# Mutational analysis of a nanobody designed against a Salipiger DUF559 protein

The target is a DUF559 domain-containing protein from Salipiger.

Target sequence: MRQSFFQTYDARILRQVPTPAEAQLWQALRRRQLGGAKFRRQAPVGPWLLPFVCARARLAVVLYDDATVRAEAQEMHSGLRARGWRVLWLAEDAVCADPAGALTTIEEALNND

Starting nanobody, numbered sequentially rather than by an antibody scheme: EVQLVESGGGVVQPGGSLRLSCVASRIILSLYDMAWYRQTPGNQRDWLATIGYKGKIEYADSVKGRFTVSRDNAKNTVYLQMNSLRPEDTALYYCRDEDLRYWGQGTLVTVSS

Modelled complex:
């Protein structure tokens, strides 16, 4: 099974430092700030370490950039779906350019049916 | 905020054809199961077709053989080609992200003599 992250980095090296996009989102997600939802960051789900998860909503928020390999994204998406998770993919540069819009997108996913 | 925008609806004679489009913002459609529904006044939305993120396509019996769903990843768009249209196909047509549960606003199709 691939253990690589969705970055261009070596698959055997797990990313330990948040990106600017991750840092920005966490400031708004922590402490139940977004609609009262409890998010955890850097949460293990199966073989993956996910930037953000809300367990109550079974929602995973995953960030990607231009270097993200599409086949690996589909494999991760499929594996998370098999484990009962909905997966929202957000582009890192879009988060940085419009953090409020990204948060609206996350809140909509939390509240959809 | 995610927006699913349908277009291509209109008025057509029985036996005619229309092609509907659904363009998404802020999400990568190729990662999700996308579906088409339709609704007549006073009724629930009826499922018509799904195109899965791995490419599996399913149709409701009522439209099988007449409707074709497809996806253009480069344009982040899902299509519904509707052939051999009948008056009973008159409805408001919606696309939906089946994983994240976002709905479009709908596009009206009227089939009348």
């Amino acid at each position: 099974m691939r253990q690589s992250f969705f970055q261009t980095y070596d698959a055997r090296i797990l990313r330990q430092v948040p990106t600017p996009a991750e840092a920005q989102l966490w400031q708004a997600l922590r402490r139940r700030q977004l609609g009262g939802a409890k998010f955890r960051r850097q949460a293990p789900v199966g073989p993956w370490l996910l930037p953000f998860v809300c367990a109550r909503a079974r929602l995973a928020v995953v960030l990607y950039d231009d270097a993200t390999v599409r086949a690996e994204a589909q494999e991760m998406h499929s594996g998370l779906r098999a484990r009962g998770w909905r997966v929202l993919w957000l582009a890192e540069d879009a988060v940085c350019a419009d953090p409020a819009g990204a948060l609206t997108t996350i809140e909509e996913a939390l509240n959809n049916d | 905020e995610v927006q699913l925008v349908e277009s291509g609806g209109g008025v057509v004679q029985p036996g005619g054809s229309l092609r509907l489009s659904c363009v998404a913002s802020r999400i990568i459609l190729s990662l999700y199961d996308m579906a088409w529904y339709r609704q007549t006044p006073g009724n629930q939305r009826d499922w018509l077709a799904t195109i899965g993120y791995k490419g599996k396509i399913e149709y409701a019996d009522s439209v099988k053989g007449r409707f074709t769903v497809s996806r253009d990843n480069a344009k982040n768009t899902v299509y519904l080609q509707m052939n051999s249209l009948r008056p009973e196909d008159t409805a408001l047509y919606y696309c939906r992200d089946e994983d994240l549960r976002y709905w479009g606003q709908g596009t009206l199709v009227t089939v009348s003599s």

All structures are models, and every gain, loss or preservation of binding is computed rather than measured.

## 1. Leu100Tyr

The starting design is the first baseline. Its CDR3 residue Leu100, here mutated to tyrosine, rests against target Leu88 and forms a backbone hydrogen bond with target Asn112. Where Leu100Tyr is made, the predicted affinity falls steeply. No reliable bound arrangement emerges, so new contacts cannot be assigned. A bulky ring with a polar tip may be hard to accommodate beside Leu88.

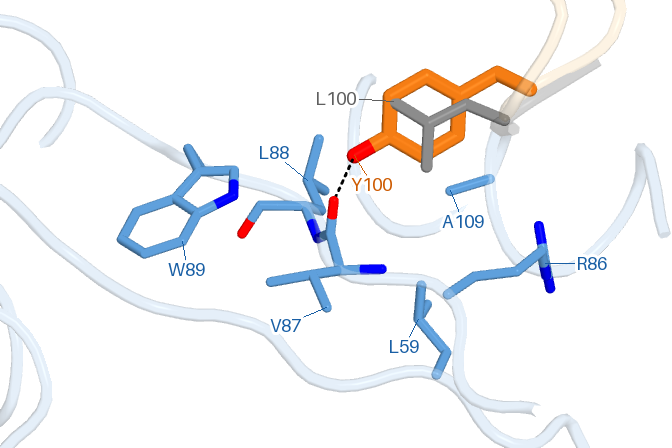
Leu100Tyr near target Leu59, Arg86, Leu88 and Ala109, with the old side chain gray, the new one orange and target residues blue. Each close-up shows one of several predicted models, with close polar atoms joined by dashes; some don't hold up in repeat predictions, and the text doesn't count them.

## 2. Tyr102Ile

Tyr102, also in CDR3, lies along a target helix, touching Glu108 and Ala109 and hydrogen bonding to the backbone of Thr105. Tyr102Ile appears strongly detrimental to predicted binding. The variant cannot be placed on the target with confidence. Isoleucine is short and branched, and probably replaces neither the ring's flat surface nor its hydrogen bond.

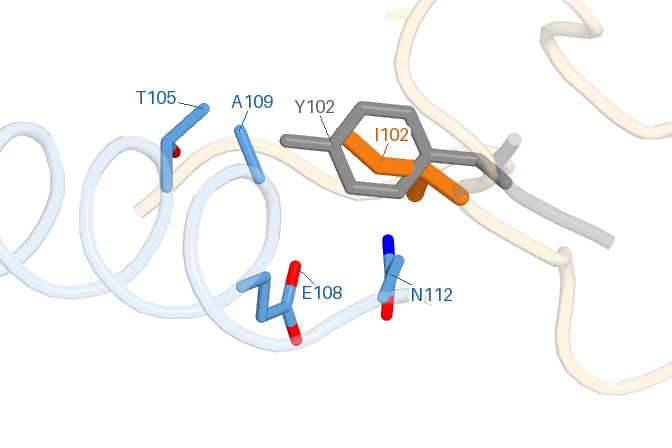
Tyr102Ile beside target Thr105, Glu108, Ala109 and Asn112.

## 3. Leu100Met

Methionine replaces the binder's Leu100, the neighbor of target Leu88 and Asn112. The Leu100Met variant's affinity is estimated to be close to that of the baseline. Met100 preserves both interactions and also reaches target Arg86. A flexible, nonpolar chain seems to fit as well as leucine, but offers no advantage and is not retained.

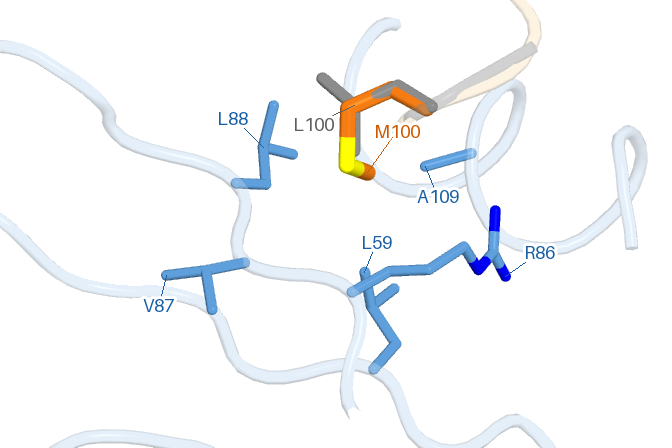
Leu100Met among target Leu59, Arg86, Val87, Leu88 and Ala109.

## 4. Lys54Gln

In CDR2, Lys54 donates a hydrogen bond to Ser78 on a second target helix. Where Lys54Gln is made, the predicted affinity is preserved. Gln54 only grazes Ser78, which suggests that the lysine's bond and charge contribute little. The baseline is unchanged.

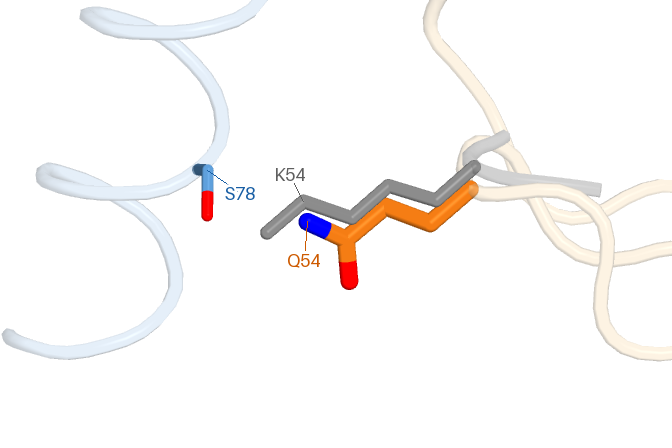
Lys54Gln next to target Ser78.

## 5. Tyr102Arg

Arginine replaces the binder's Tyr102, which contacts target Thr105, Glu108 and Ala109. Tyr102Arg appears highly detrimental to modelled binding. No dependable complex is obtained, although arginine could in principle pair with Glu108. Taken with step 2, this suggests that the helix prefers an aromatic face to either an aliphatic group or a complementary charge.

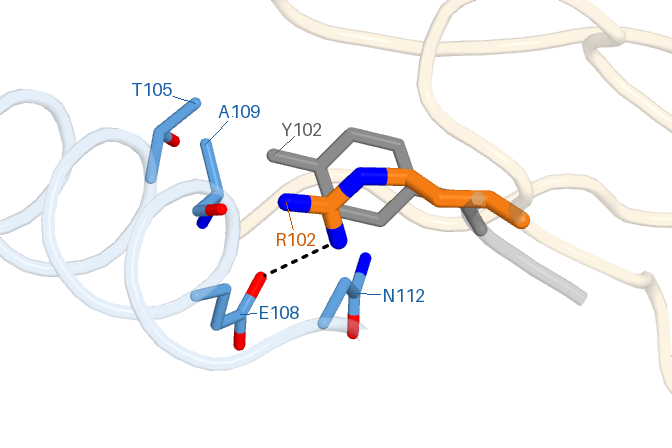
Tyr102Arg beside target Thr105, Glu108, Ala109 and Asn112.

## 6. Ile28Phe and Tyr32Lys

Both mutations lie in CDR1. Ile28 touches target Tyr64, while Tyr32 leans against target His77 and hydrogen bonds to the strand backbone at Val87 and Trp89. The double variant's affinity is estimated to be far below that of the baseline, and its binding mode is unresolved. Losing the tyrosine's link between helix and strand is a plausible cause, but crowding by Phe28 cannot be excluded.

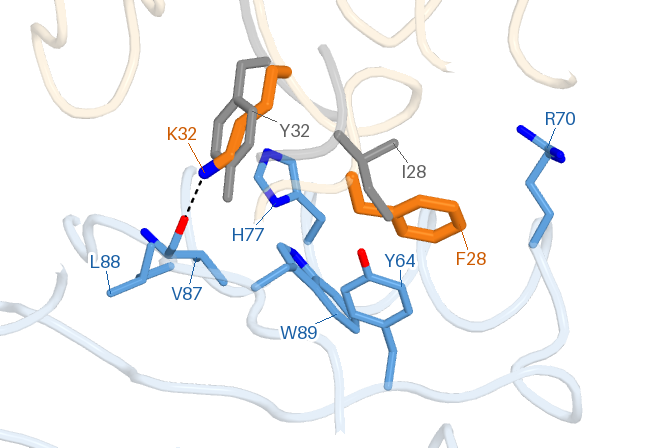
Ile28Phe and Tyr32Lys with target Tyr64, His77, Val87 and Trp89.

## 7. Leu31Ser and Asp33Glu

In CDR1, Leu31 contacts target Trp89 and makes a backbone hydrogen bond to target His77, and Asp33 forms a salt bridge with target Arg81. Where Leu31Ser and Asp33Glu are made together, the predicted affinity drops sharply. The model settles on no trustworthy arrangement. Serine gives up nonpolar surface and glutamate extends the reach of the charge, so either could be responsible.

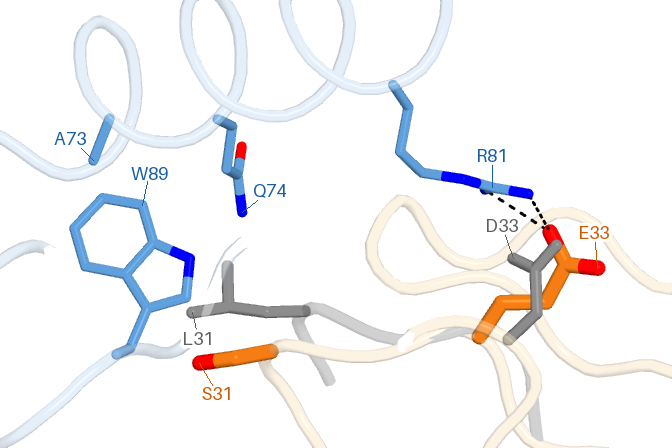
Leu31Ser and Asp33Glu near target Ala73, Gln74, Arg81 and Trp89.

## 8. Asp33Tyr

Tyrosine replaces the binder's Asp33, the salt-bridge partner of target Arg81. Asp33Tyr appears inconsequential for predicted binding. The ring lies against Arg81, and contacts shift elsewhere: for example, binder Arg26 loses its salt bridge to target Asp98, while binder Tyr102 gains a hydrogen bond to target Glu108. A charge at position 33 thus seems dispensable, perhaps because binder Asp99 also pairs with Arg81. The baseline keeps its aspartate.

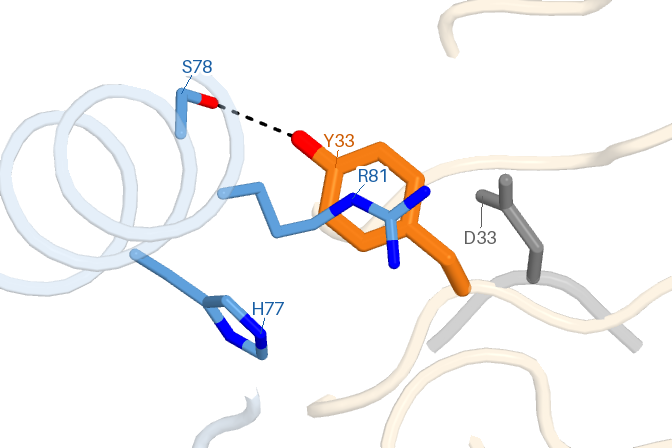
Asp33Tyr facing target His77, Ser78 and Arg81.

## 9. Arg26Lys and Tyr32Arg

Arg26 of CDR1 pairs with target Asp98 and touches target Gly101, and binder Tyr32 connects target His77 to the Val87–Trp89 strand. With Arg26Lys and Tyr32Arg, affinity is estimated to be much lower than that of the baseline. No credible complex is found. Lys26 conserves the charge, and step 8 tolerates loss of that salt bridge, so suspicion falls on position 32, although neither mutation is tested alone.

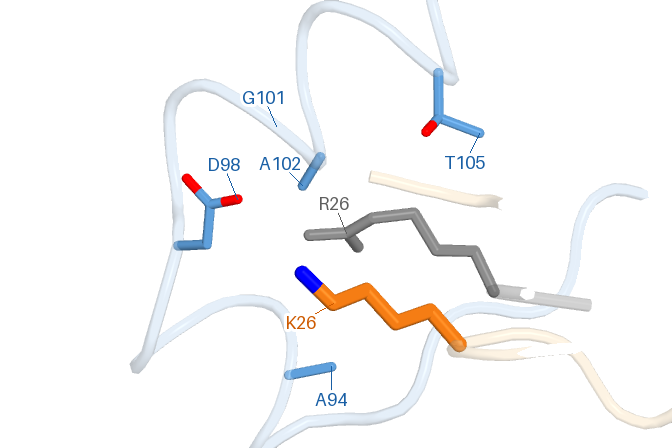
Arg26Lys near target Asp98, Gly101 and Thr105.

## 10. Arg101Gly

Arg101 of CDR3 touches target Asn112 and sits close to the like charge of target Arg86. Where Arg101Gly is made, the predicted affinity holds steady. Gly101 forms a backbone hydrogen bond with Asn112. Relief of repulsion may offset the lost side-chain contact, leaving the arginine with little net value. The mutation is not adopted.

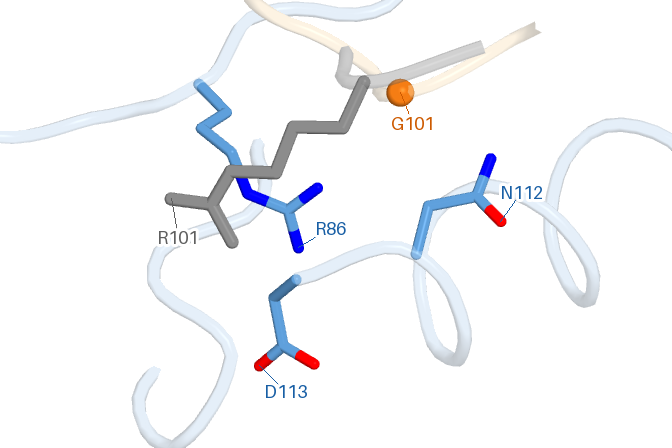
Arg101Gly beside target Arg86, Asn112 and Asp113.

## 11. Leu100Phe

Phenylalanine replaces the binder's Leu100, which meets target Leu88 and Asn112. Leu100Phe appears detrimental to predicted binding. The ring keeps those interactions and adds target Leu59, Arg86, Val87 and Ala109, but binder Arg101 loses contact with Asn112 and binder Tyr102 with Ala109. A rigid ring may therefore fit only by displacing its CDR3 neighbors, and tyrosine's additional hydroxyl could explain the larger loss in step 1.

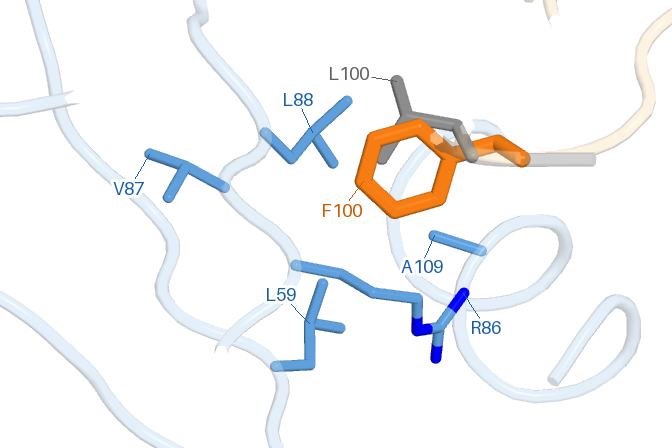
Leu100Phe among target Leu59, Arg86, Val87, Leu88 and Ala109.

## 12. Leu31Trp

Tryptophan replaces Leu31 in CDR1, which touches target Trp89 and bonds through its backbone to target His77. The Leu31Trp variant's affinity is estimated to be higher than that of the baseline. Trp31 maintains both interactions and extends to target Tyr64, Arg70 and Ala73, while binder Ile28 relinquishes Tyr64. The indole probably fills a space between helix and strands that leucine only partly occupies. This variant becomes the baseline.

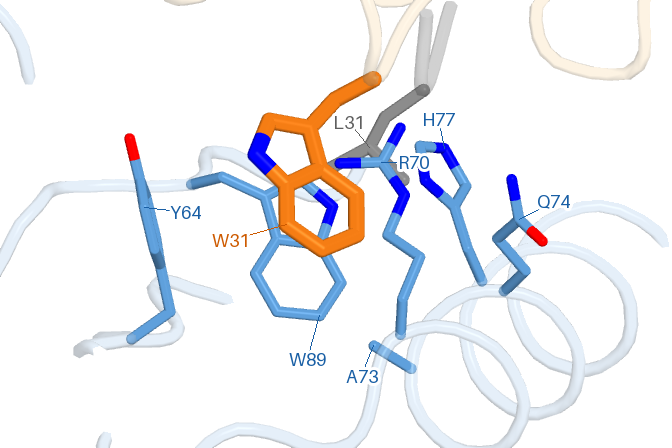
Leu31Trp among target Tyr64, Arg70, Ala73, His77 and Trp89.

## 13. Lys54Tyr and Tyr102Trp

In the current baseline, binder Lys54 hydrogen bonds to target Ser78. Binder Tyr102 bonds to the target backbone at Thr105 and Ala109 and touches Glu108 and Asn112. Where Lys54Tyr and Tyr102Trp are combined, the predicted affinity climbs. Tyr54 lies against target Gln74, and Trp102 covers Glu108, Ala109 and Asn112. The old side chains' hydrogen bonds disappear, as does that between binder Leu100 and Asn112. Broader aromatic contact may outweigh these losses, though the credit cannot be divided. Both mutations enter the baseline.

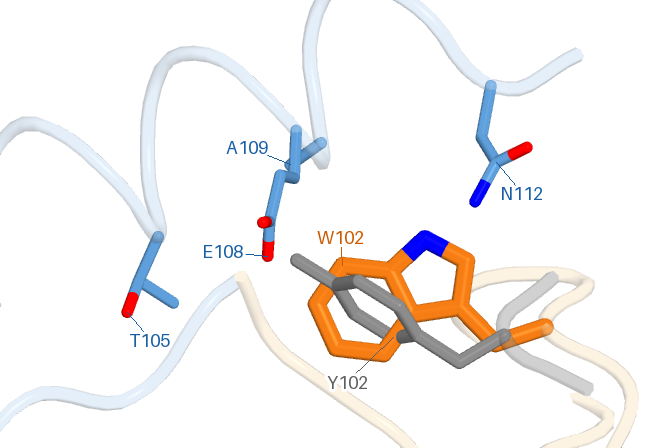
Tyr102Trp along target Thr105, Glu108, Ala109 and Asn112.

## 14. Leu100Tyr in the updated baseline

The binder's Leu100, now contacting only target Leu88, is again mutated to tyrosine. Leu100Tyr appears severely detrimental to predicted binding, and no bound geometry can be trusted. Its agreement with step 1 suggests a local restriction that the aromatic residues introduced elsewhere do not relieve.

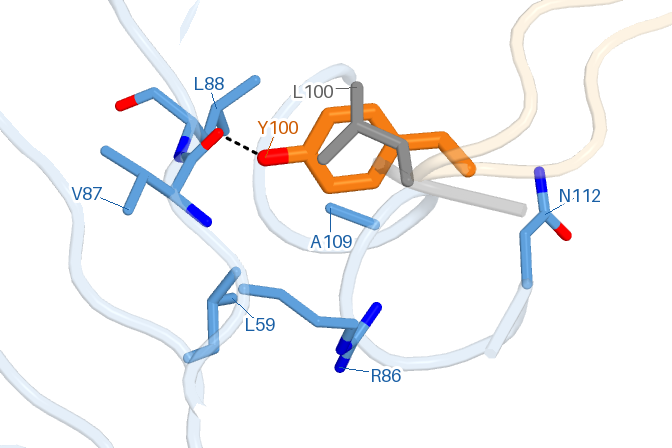
Leu100Tyr near target Leu59, Arg86, Leu88, Ala109 and Asn112.

## 15. Asp99Asn and Trp102Arg

In CDR3, Asp99 forms a salt bridge with target Arg81, and Trp102 covers target Glu108, Ala109 and Asn112. With Asp99Asn and Trp102Arg, affinity is estimated to be far lower than that of the baseline. The variant has no well-defined position on the target. Arginine at 102 produces a large predicted loss alone in step 5 and may suffice here, so the cost of neutralizing Asp99 remains unknown.

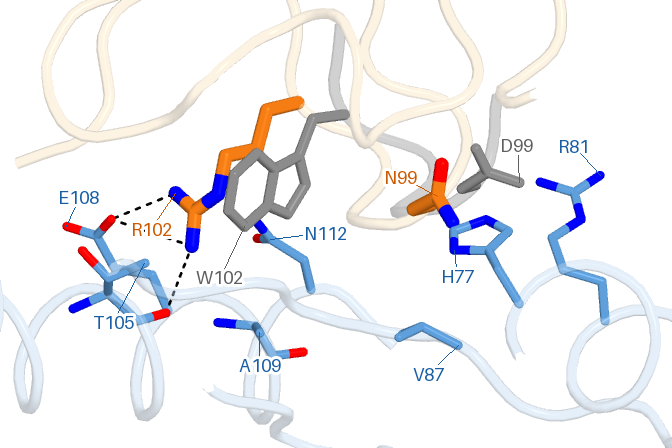
Asp99Asn and Trp102Arg with target Arg81, Glu108, Ala109 and Asn112.

## 16. Trp31Leu and Trp102Tyr

These mutations restore the starting residues at two binder positions while keeping Tyr54. Trp31 contacts target Tyr64, Arg70, Ala73, His77 and Trp89, and Trp102 contacts target Glu108, Ala109 and Asn112. Where both reversions are made, the predicted affinity falls markedly. Leu31 retains only Trp89 and the backbone bond to His77, while Tyr102 engages only Glu108. Renewed contacts from binder Leu100 and Arg101 to Asn112 do not appear to compensate. The tryptophans therefore seem important as a pair, and Tyr54 cannot sustain the gains without them.

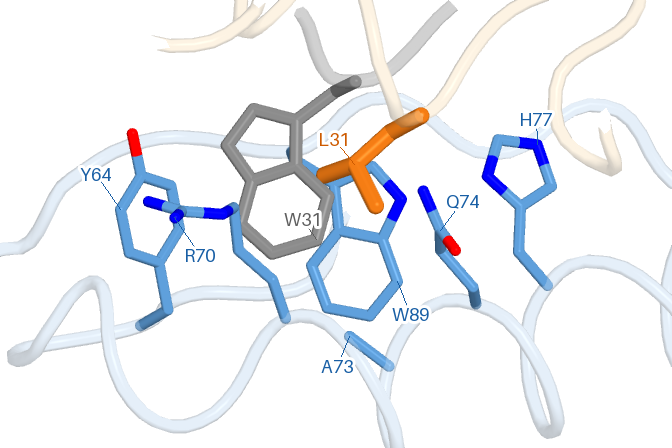
Trp31Leu among target Tyr64, Arg70, Ala73, His77 and Trp89.

## 17. Arg101Phe

The binder's Arg101 now touches target Asp113 and the like-charged target Arg86. Arg101Phe appears beneficial to predicted binding. Phe101 rests against Arg86, Asn112 and Asp113. Nearby, binder Leu100 regains its backbone bond to Asn112, and binder Trp102 adds contact with target Thr105 and a hydrogen bond to target Glu108. Glycine also removes the charge, yet brings no gain in the earlier baseline of step 10, so the ring's surface probably matters as well. The mutation joins the baseline.

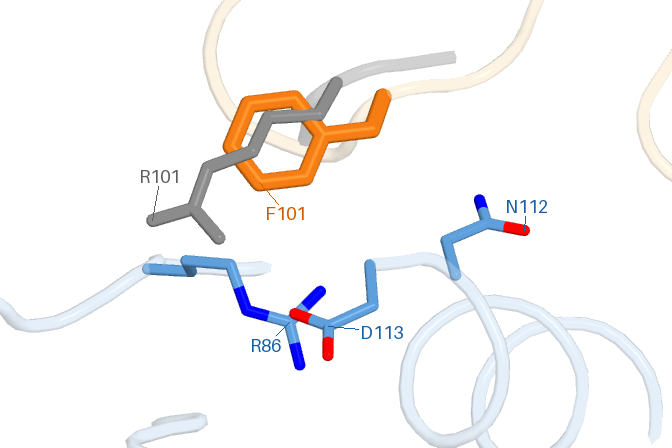
Arg101Phe beside target Arg86, Asn112 and Asp113.

## 18. Met34Ile

Met34 of CDR1 makes no persistent contact with the target. The Met34Ile variant's affinity is estimated to be much lower than that of the baseline. Ile34 likewise stays clear of the target, but binder Val2 loses target Thr105 and Glu108, and target His77 exchanges binder Tyr32 for Tyr53 and Asp99. These shifts do not clearly explain so large a loss. Position 34 usually faces the nanobody core, where a β-branched residue might disturb the support for CDR1.

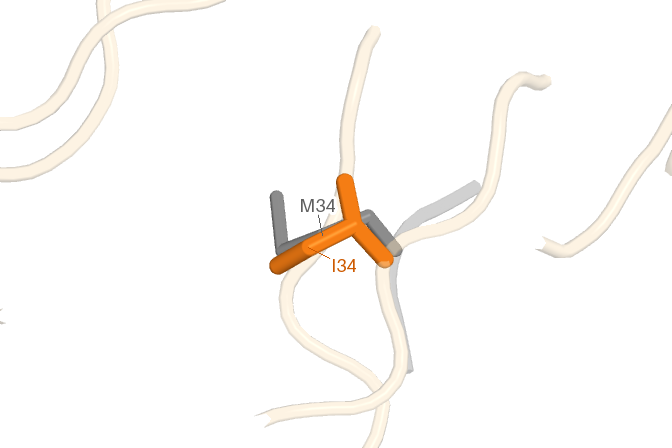
Met34Ile, with no target residue close enough to be drawn.

## The final design and the target's preferences

The best design is that of step 17, which carries Leu31Trp, Lys54Tyr, Arg101Phe and Tyr102Trp. Its interface is modelled with confidence, and it is predicted to bind far better than the starting nanobody.

Final sequence: EVQLVESGGGVVQPGGSLRLSCVASRIILSWYDMAWYRQTPGNQRDWLATIGYYGKIEYADSVKGRFTVSRDNAKNTVYLQMNSLRPEDTALYYCRDEDLFWWGQGTLVTVSS

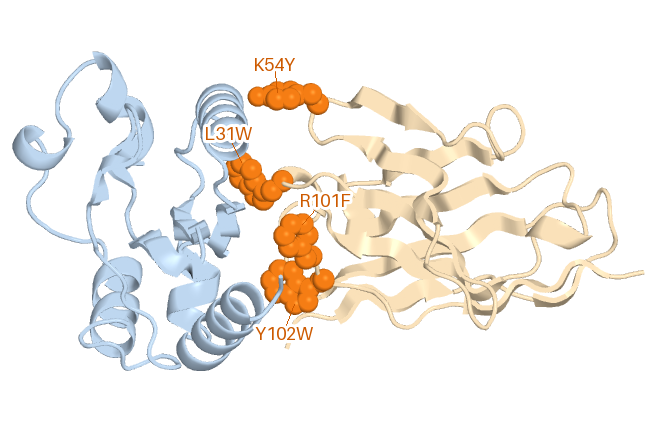
The final complex, with the target pale blue, the binder pale orange and the side chains that differ from the start shown as orange spheres.

The predictions favor aromatic side chains at selected binder positions. Tryptophan suits position 31, between target Tyr64, Arg70, Ala73 and Trp89, and phenylalanine suits position 101, beside target Arg86 and the C-terminus. Position 102 favors an aromatic face against the target's Thr105–Ala109 helix. Tryptophan there and Tyr54 against target Gln74 are beneficial together, although their separate effects are uncertain. Position 100 instead favors leucine or methionine against target Leu88.

Binder Tyr32 is best kept between target His77 and Trp89, though the evidence comes only from double mutations. Salt bridges from binder Arg26 to target Asp98, and from Asp33 and Asp99 to target Arg81, complete the interface, with tyrosine also tolerated at 33. The predictions disfavor phenylalanine and especially tyrosine at 100, isoleucine or arginine at 102, and isoleucine in place of Met34, even though that residue lies outside the interface.